Antibody Fv variants against ParE

The target is plasmid stabilization system protein ParE: MAYNVRIMEKAEQDLSEIVTYFTDKLCNPKAAESLLEEFLEEKNNISDNPYMYPLSNDSVLQSEGYHRFLFKKNYIALYLIDDNEKEVYIMRIFYAKRDYANLI

The starting Fv, with heavy (HC) and light (LC) chains each numbered sequentially: VH: EVQLVQSGAEVKKPGESLKISCKGSGYTFTDHFIGWVRQMPGKGLEWMGIINPAESRTRYSPSFQGQVTISADKSITTAYLQWSSLKASDTAMYYCARGLNKGVFEYDYWGQGTLVTVSS VL: DIVMTQTPLSSPVTLGQPASISCRSSQSVSFINALTFLSWLQQRPGQPPRLLIYKASNRASGVPDRFSGSGAGTDFTLKISRVEAEDVGVYYCMQTLERPPTFGGGTKVEIK

Backbone model:
């Protein structure tokens, strides 16, 4: 049974900032396009199976139930699963080398 | 050259089962989703569902959930659409289509279609 | 489900004249104002659909430059600058941002 995946407001902001970085700073709109397509494919995948990706490696985020997926090699999306409502909430999106546990 | 070759036209009676095929060639079969699209006589296009052949993961349109089964055999690069019990209302043209790249956002190559006629 | 509404239903056109087809979605098919998941398909009589335009404005391989797509958000247009006999057929818009993907009802282009 597919879950309804919601991209929370802060995660949308995170994603918009990454896209702006690619288009404005790197002058590479094709890379931004590829990043968004990979994100949407992973969103579809976790809609089909929210448990296909592991809990976060960070001990605090893991204890709070955060799962994670990687996309475009260097970006992590953090998400929570609500089995009762059949919903997934994508909470934040970060560059993978960043200390994002303190930014939640 | 990318090709999707579908099985031939079928004439069936209500209540019979049917499995039609879509063989992909000219590309790495497991790198692309395969979608199925129905076109009823004189009507437009309706998305039925998709399969990821690498994982045999399927997703159906709500209108077709429980009405058909989509499957694939990656060893022979073939996707399938099947009915356990056909109805006269299943009379239609059925197309398979390949997703562009590894996504499902564009369907760049289409099979020639399989006409299914269900009548007494 | 996102409803895709096409106008006109039928577009009779004199050879060599332009044609314009409209597609409107019930909600935005653009993601993060950066990517638009709107395709145009051509179905010639007796043939399978063929991809013409993807991401609103990109011409698929082998598609003549007399075909152009435009639009964003909820309003989209396919234009044929000079209709040729081979352009007869039904044209569909299709959104693929949200599952299930959905099609417009089609616009028949025919020579008058």
């Amino acid at each position: 049974m597919a879950y309804n995946v919601r991209i929370m407001e802060k995660a949308e902001q995170d994603l918009s900032e990454i896209v702006t970085y690619f288009t404005d700073k790197l002058c590479n709109p094709k890379a931004a396009e590829s990043l968004l397509e990979e994100f949407l494919e992973e969103k579809n995948n976790i809609s089909d199976n929210p448990y296909m990706y592991p809990l976060s490696n960070d001990s605090v985020l893991q204890s709070e139930g955060y799962h994670r997926f990687l996309f475009k090699k260097n970006y992590i999306a953090l998400y929570l699963i609500d089995d009762n409502e059949k919903e997934v909430y994508i909470m934040r999106i970060f560059y993978a080398k960043r200390d994002y546990a303190n930014l939640i | 050259e990318v090709q999707l070759v579908q099985s031939g036209a079928e004439v069936k009676k209500p209540g019979e089962s049917l499995k039609i095929s879509c063989k992909g060639s000219g590309y790495t079969f497991t790198d692309h989703f395969i979608g199925w699209v129905r076109q009823m006589p004189g009507k437009g296009l309706e998305w039925m569902g998709i399969i990821n052949p690498a994982e045999s993961r399927t997703r159906y349109s709500p209108s077709f959930q429980g009405q058909v089964t989509i499957s694939a055999d990656k060893s022979i690069t073939t996707a399938y659409l099947q009915w356990s019990s056909l109805k006269a209302s299943d009379t239609a043209m059925y197309y398979c289509a390949r997703g562009l790249n590894k996504g499902v956002f564009e369907y760049d190559y289409w099979g020639q279609g399989t006409l299914v006629t269900v009548s007494s | 489900d996102i409803v895709m509404t096409q106008t006109p239903l039928s577009s009779p056109v004199t050879l060599g004249q332009p044609a314009s087809i409209s597609c409107r979605s019930s909600q935005s098919v653009s993601f993060i104002n950066a990517l638009t998941f709107l395709s145009w398909l051509q179905q010639r009589p007796g043939q399978p659909p063929r991809l013409l335009i993807y991401k609103a404005s990109n011409r698929a391989s082998g598609v003549p430059d007399r075909f152009s797509g435009s639009g964003a958000g909820t309003d989209f247009t396919l234009k044929i600058s000079r209709v040729e006999a081979e352009d007869v057929g039904v044209y569909y818009c299709m959104q693929t941002l949200e599952r299930p993907p959905t099609f417009g009802g089609g616009t028949k282009v025919e020579i008058k």

All structures and outcomes here are computed predictions, untested by experiment.

In the starting design, HC Val104 in CDR-H3 makes a backbone hydrogen bond to ParE Glu41, and LC Phe31 in CDR-L1 nestles against ParE Ile7, Leu15, Leu36, Phe39 and Leu40. Does the HC p.Val104Tyr + LC p.Phe31Trp design bind less well?

Prediction: Yes, less well, so the starting design stays. Neither new ring can be placed reliably. Tryptophan may be too bulky for that hydrophobic patch, though either substitution could be responsible.

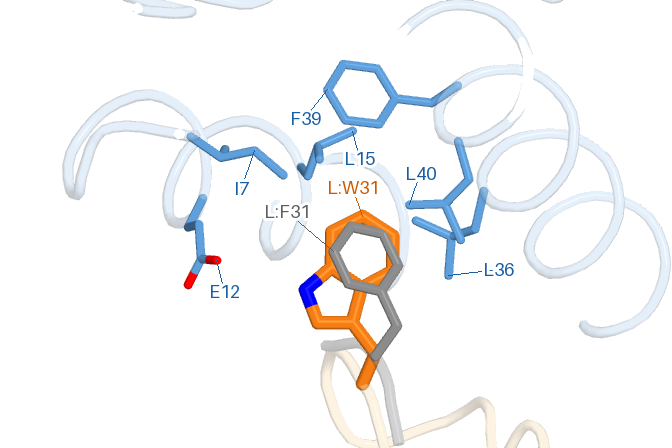
LC p.Phe31Trp, old side chain gray and new orange, with ParE Ile7, Glu12, Leu15, Leu36, Phe39 and Leu40 in blue. Throughout, dashed lines are the polar contacts of just the one model drawn; only those that persist from model to model count as bonds in the text.

HC Arg59 in CDR-H2 forms a salt bridge with ParE Asp48, while LC Phe31 covers the hydrophobic patch. Is HC p.Arg59Ser + LC p.Phe31Asp likely to gain or lose affinity?

Prediction: Likely to lose a great deal, and the pair is dropped. The binding arrangement becomes uncertain. Removing a salt bridge and setting a charge against nonpolar residues could both contribute.

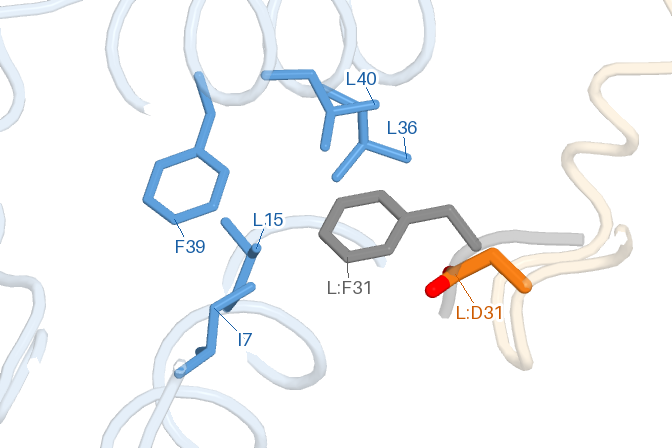
LC p.Phe31Asp, laid onto the earlier pose, with ParE Ile7, Leu15, Leu36, Phe39 and Leu40.

LC Leu97 in CDR-L3 rests against ParE Leu40. What does LC p.Leu97Trp do to complex formation?

Prediction: Complex formation is expected to be strongly disfavoured, so leucine stays. No dependable structure emerges, but the large indole probably does not fit beside ParE Leu40.

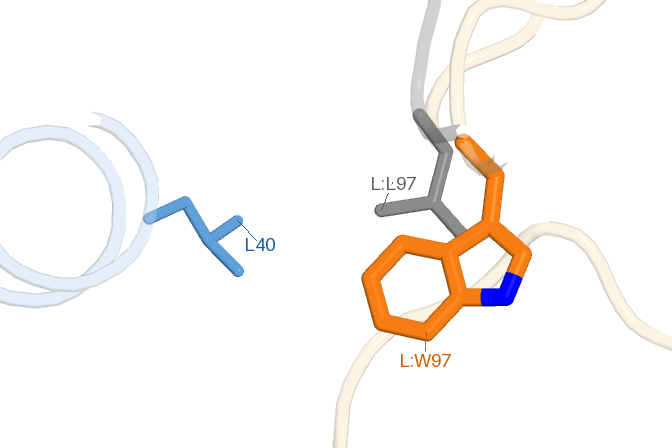
LC p.Leu97Trp beside ParE Leu40.

HC Phe105 in CDR-H3 lies against Leu40 and Glu41 on a ParE helix. After HC p.Phe105Tyr, how well does the Fv bind?

Prediction: Probably better than before, making this the best design so far. The tyrosine only grazes ParE Glu41 and Asn44. However, HC Phe33 now meets ParE Glu41 and HC Val104 meets ParE Glu37, while LC Lys55 loses its packing against ParE Glu33. The hydroxyl may suit these polar surroundings and let neighbouring residues settle closer.

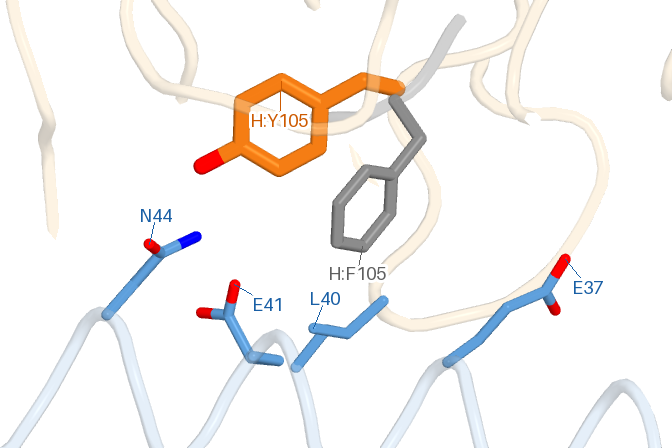
HC p.Phe105Tyr with ParE Glu37, Leu40, Glu41 and Asn44.

LC Leu35 in CDR-L1 touches ParE Glu33 and Leu36. Does adding LC p.Leu35Asp damage binding?

Prediction: It does; modelled binding suffers badly, and the substitution is discarded. Its contacts cannot be assigned, but aspartate would plausibly repel ParE Glu33 and offer little to Leu36.

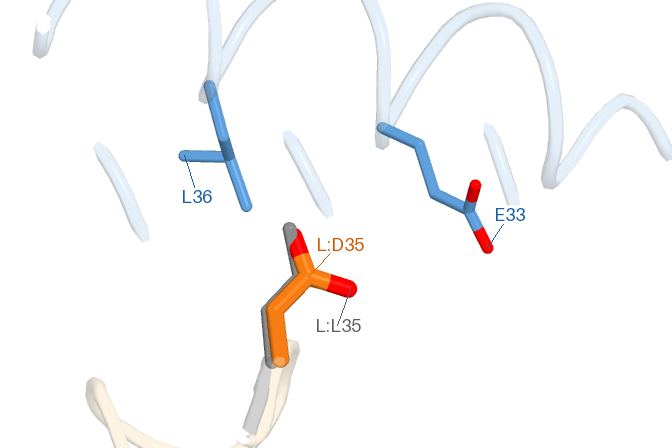
LC p.Leu35Asp, laid onto the earlier pose, with ParE Glu33 and Leu36.

In the best design so far, HC Arg59 forms salt bridges with ParE Glu41 and Asp48, touches Asn44 and hydrogen-bonds to Asn45. LC Arg99 in CDR-L3 also touches ParE Asn44 and pairs with Asp48. Does HC p.Arg59Lys + LC p.Arg99Thr bind less well?

Prediction: Yes, it is expected to bind less well, and both arginines stay. The lysine merely brushes ParE Ser47, and the threonine makes no lasting contact. Lysine keeps the charge but may be unable to reproduce arginine's spread of bonds, although this design does not separate the two substitutions.

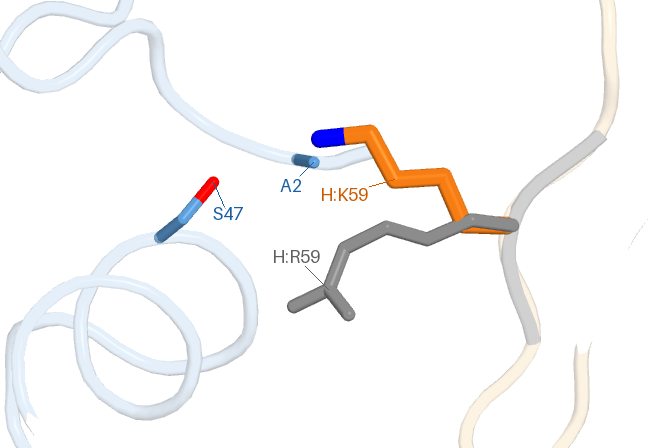
HC p.Arg59Lys, with the old binder laid onto the new pose, near ParE Ala2 and Ser47.

LC Leu35 sits against ParE Glu33 and Leu36, and LC Arg99 engages ParE Asn44 and Asp48. Is LC p.Leu35Val + LC p.Arg99Thr likely to gain or lose affinity?

Prediction: Likely to gain affinity, and both substitutions join HC Tyr105 in the best design so far. Valine keeps only the ParE Glu33 contact, threonine hydrogen-bonds to ParE Asn44, and LC Phe37 gains packing against ParE Glu37. Smaller side chains may let the light chain seat more comfortably, though neither can take the credit alone. The LC Arg99 salt bridge appears dispensable, which points to HC Lys59 as the likelier problem in the previous design.

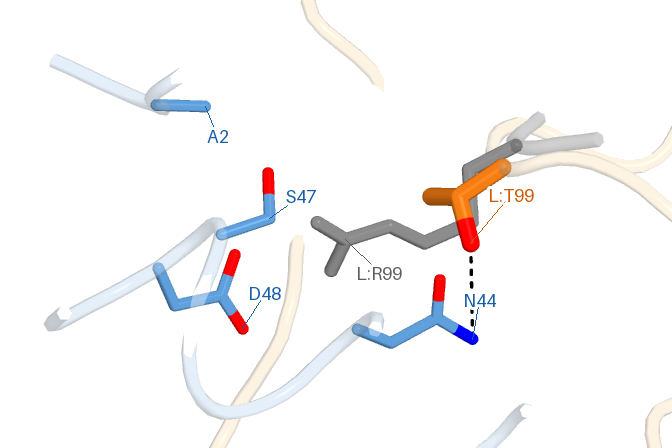
LC p.Arg99Thr with ParE Ala2, Asn44, Ser47 and Asp48.

HC Arg59 still engages ParE Glu41, Asn44, Asn45 and Asp48, and LC Phe31 still occupies the hydrophobic patch. After HC p.Arg59Tyr + LC p.Phe31Ser, how well does the Fv bind?

Prediction: Probably far less well than before, so neither is kept. The modelled complex is too uncertain to read. Tyrosine cannot form arginine's salt bridges, and serine presumably leaves much of the patch uncovered.

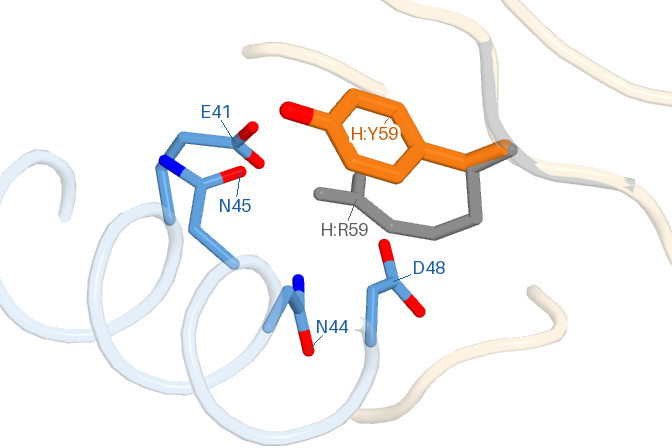
HC p.Arg59Tyr, laid onto the earlier pose, with ParE Glu41, Asn44, Asn45 and Asp48.

LC Lys55 in CDR-L2 forms a salt bridge with ParE Glu37, as HC Arg59 does with ParE Glu41 and Asp48. Does HC p.Arg59Thr + LC p.Lys55His damage binding?

Prediction: It does; computed binding suffers severely, and the pair is set aside. No trustworthy arrangement results. Threonine is neutral and histidine mostly so, which likely leaves this acidic helix short of positive partners.

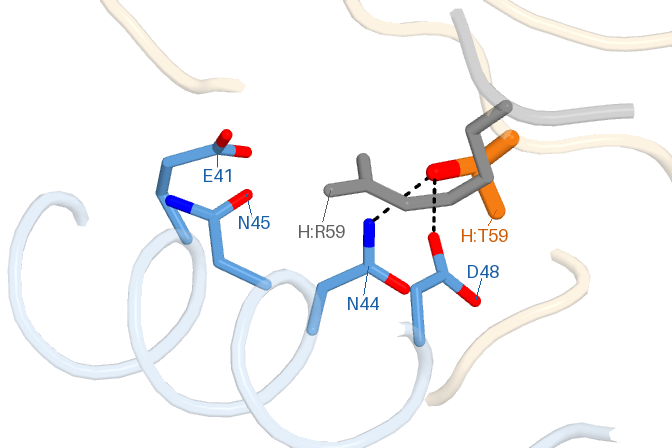
HC p.Arg59Thr with ParE Glu41, Asn44, Asn45 and Asp48.

HC Glu106 in CDR-H3 sits close to ParE Glu37, another negative charge. Does HC p.Glu106Pro bind less well than the best design so far?

Prediction: Yes, far less well in the model, so glutamate stays. Proline has no consistent contact with ParE. LC Ile32 gains a contact with ParE Ser16, but HC Phe33 parts from ParE Glu41 and LC Thr99 loses its bond to ParE Asn44. Proline's constrained backbone may distort the loop, outweighing any relief from repulsion.

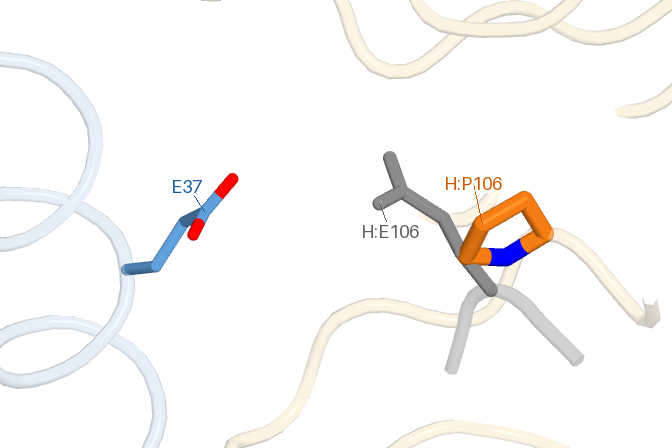
HC p.Glu106Pro near ParE Glu37.

HC Phe33 in CDR-H1 leans on ParE Glu41, and LC Phe31 on the hydrophobic patch. Does HC p.Phe33Asn + LC p.Phe31Glu bind less well?

Prediction: Yes, much weaker binding is expected, and both phenylalanines remain. The new side chains cannot be located with confidence. Lost aromatic packing and a carboxylate facing nonpolar residues are both plausible causes.

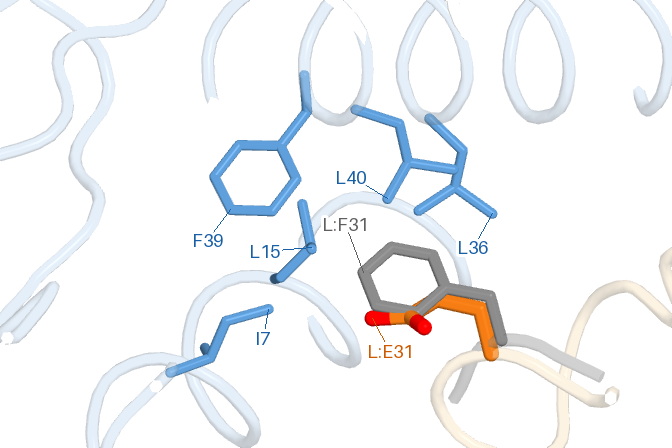
LC p.Phe31Glu with ParE Ile7, Leu15, Leu36, Phe39 and Leu40.

HC Gly103 in CDR-H3 only skims ParE Glu37 and Glu41. Is HC p.Gly103Tyr likely to gain or lose affinity?

Prediction: Likely to gain affinity, and this becomes the best design so far. The tyrosine lies across ParE Glu37, Glu38 and Glu41. HC Asn101 gains a hydrogen bond to ParE Glu37 and HC Tyr105 settles against ParE Glu41, although LC Thr99 loses its bond to ParE Asn44. The ring seems to fill space that glycine leaves empty along the helix.

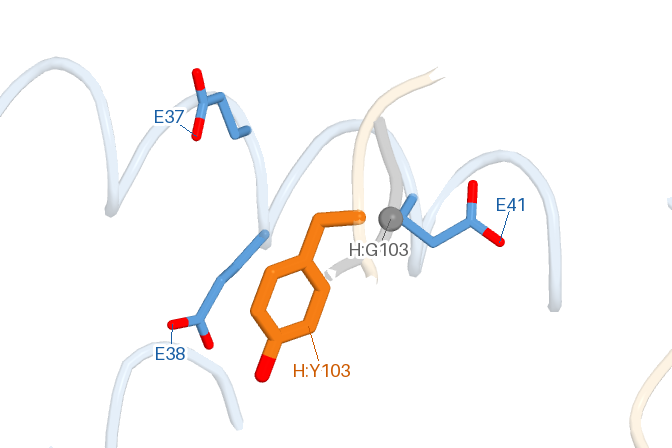
HC p.Gly103Tyr with ParE Glu37, Glu38 and Glu41.

LC Ser30 in CDR-L1 makes no persistent contact with ParE. What does LC p.Ser30Thr do to complex formation?

Prediction: It is expected to leave complex formation essentially unaffected, and serine is retained. Threonine also stays clear of the target, so its extra methyl group probably matters little.

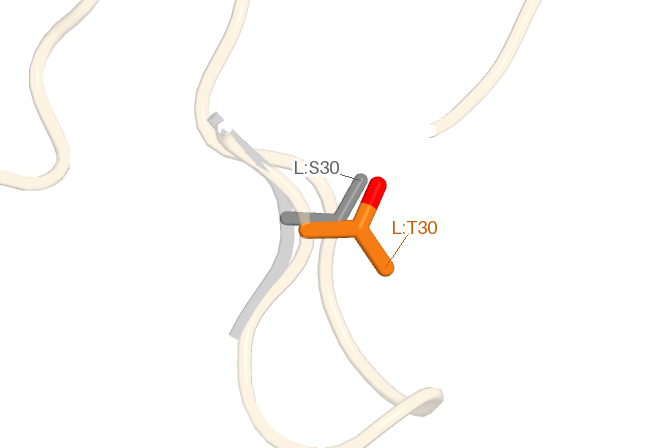
LC p.Ser30Thr, with no ParE residue close enough to draw.

HC Val104 now rests against ParE Glu37. After HC p.Val104Ser, how well does the Fv bind?

Prediction: Probably about as well as before, so valine stays. Serine hydrogen-bonds to ParE Glu37, while HC Asn101 loses its own bond to that residue. One interaction appears simply to replace another.

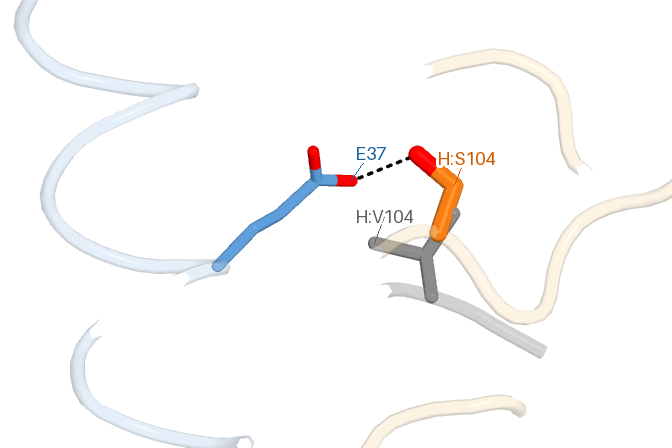
HC p.Val104Ser beside ParE Glu37.

LC Leu97 still touches ParE Leu40. Does LC p.Leu97Asp damage binding?

Prediction: It does; predicted binding falls sharply, and leucine is kept. No reliable pose is found. Since tryptophan also fares poorly here, the position probably needs both nonpolar character and moderate size.

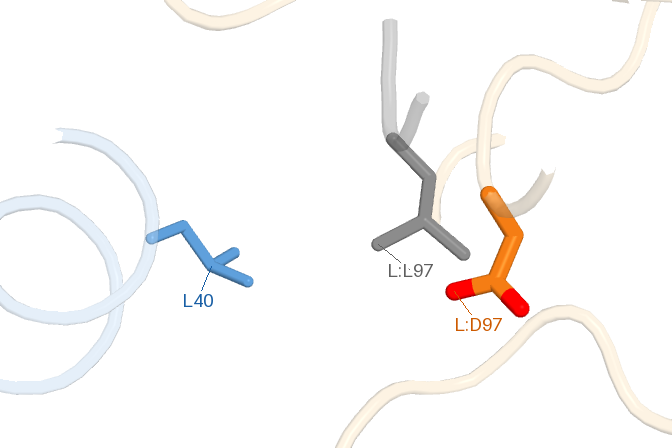
LC p.Leu97Asp beside ParE Leu40.

The best design overall carries HC p.Gly103Tyr + HC p.Phe105Tyr + LC p.Leu35Val + LC p.Arg99Thr. Its interface is confidently modelled, and it is predicted to bind far better than the starting design.

Its sequence: VH: EVQLVQSGAEVKKPGESLKISCKGSGYTFTDHFIGWVRQMPGKGLEWMGIINPAESRTRYSPSFQGQVTISADKSITTAYLQWSSLKASDTAMYYCARGLNKYVYEYDYWGQGTLVTVSS VL: DIVMTQTPLSSPVTLGQPASISCRSSQSVSFINAVTFLSWLQQRPGQPPRLLIYKASNRASGVPDRFSGSGAGTDFTLKISRVEAEDVGVYYCMQTLETPPTFGGGTKVEIK

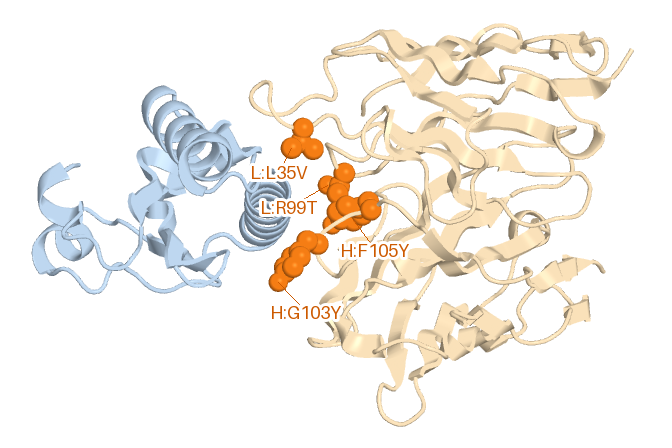
The final complex, with ParE pale blue, the Fv pale orange and side chains that differ from the start as orange spheres.

The predictions favour a binder that covers ParE's hydrophobic patch while complementing its acidic helix. On the patch, they favour phenylalanine at LC 31 and leucine at LC 97, supported by LC Ile32 and Phe37. Along the helix, they favour positive partners: HC Arg59 for ParE Glu41 and Asp48, and LC Lys55 for ParE Glu37. Every design replacing LC Phe31, HC Arg59 or LC Lys55 fares worse, though each carries two substitutions. Tyrosines at HC 103 and 105, both near ParE Glu41, each improve predicted binding, while LC Val35 and Thr99 help as a pair. LC 30 tolerates threonine and HC 104 serine.

The predictions argue against acidic residues at LC 31, 35 or 97, extra bulk at LC 97, proline at HC 106, and giving up the arginine at HC 59, even for lysine.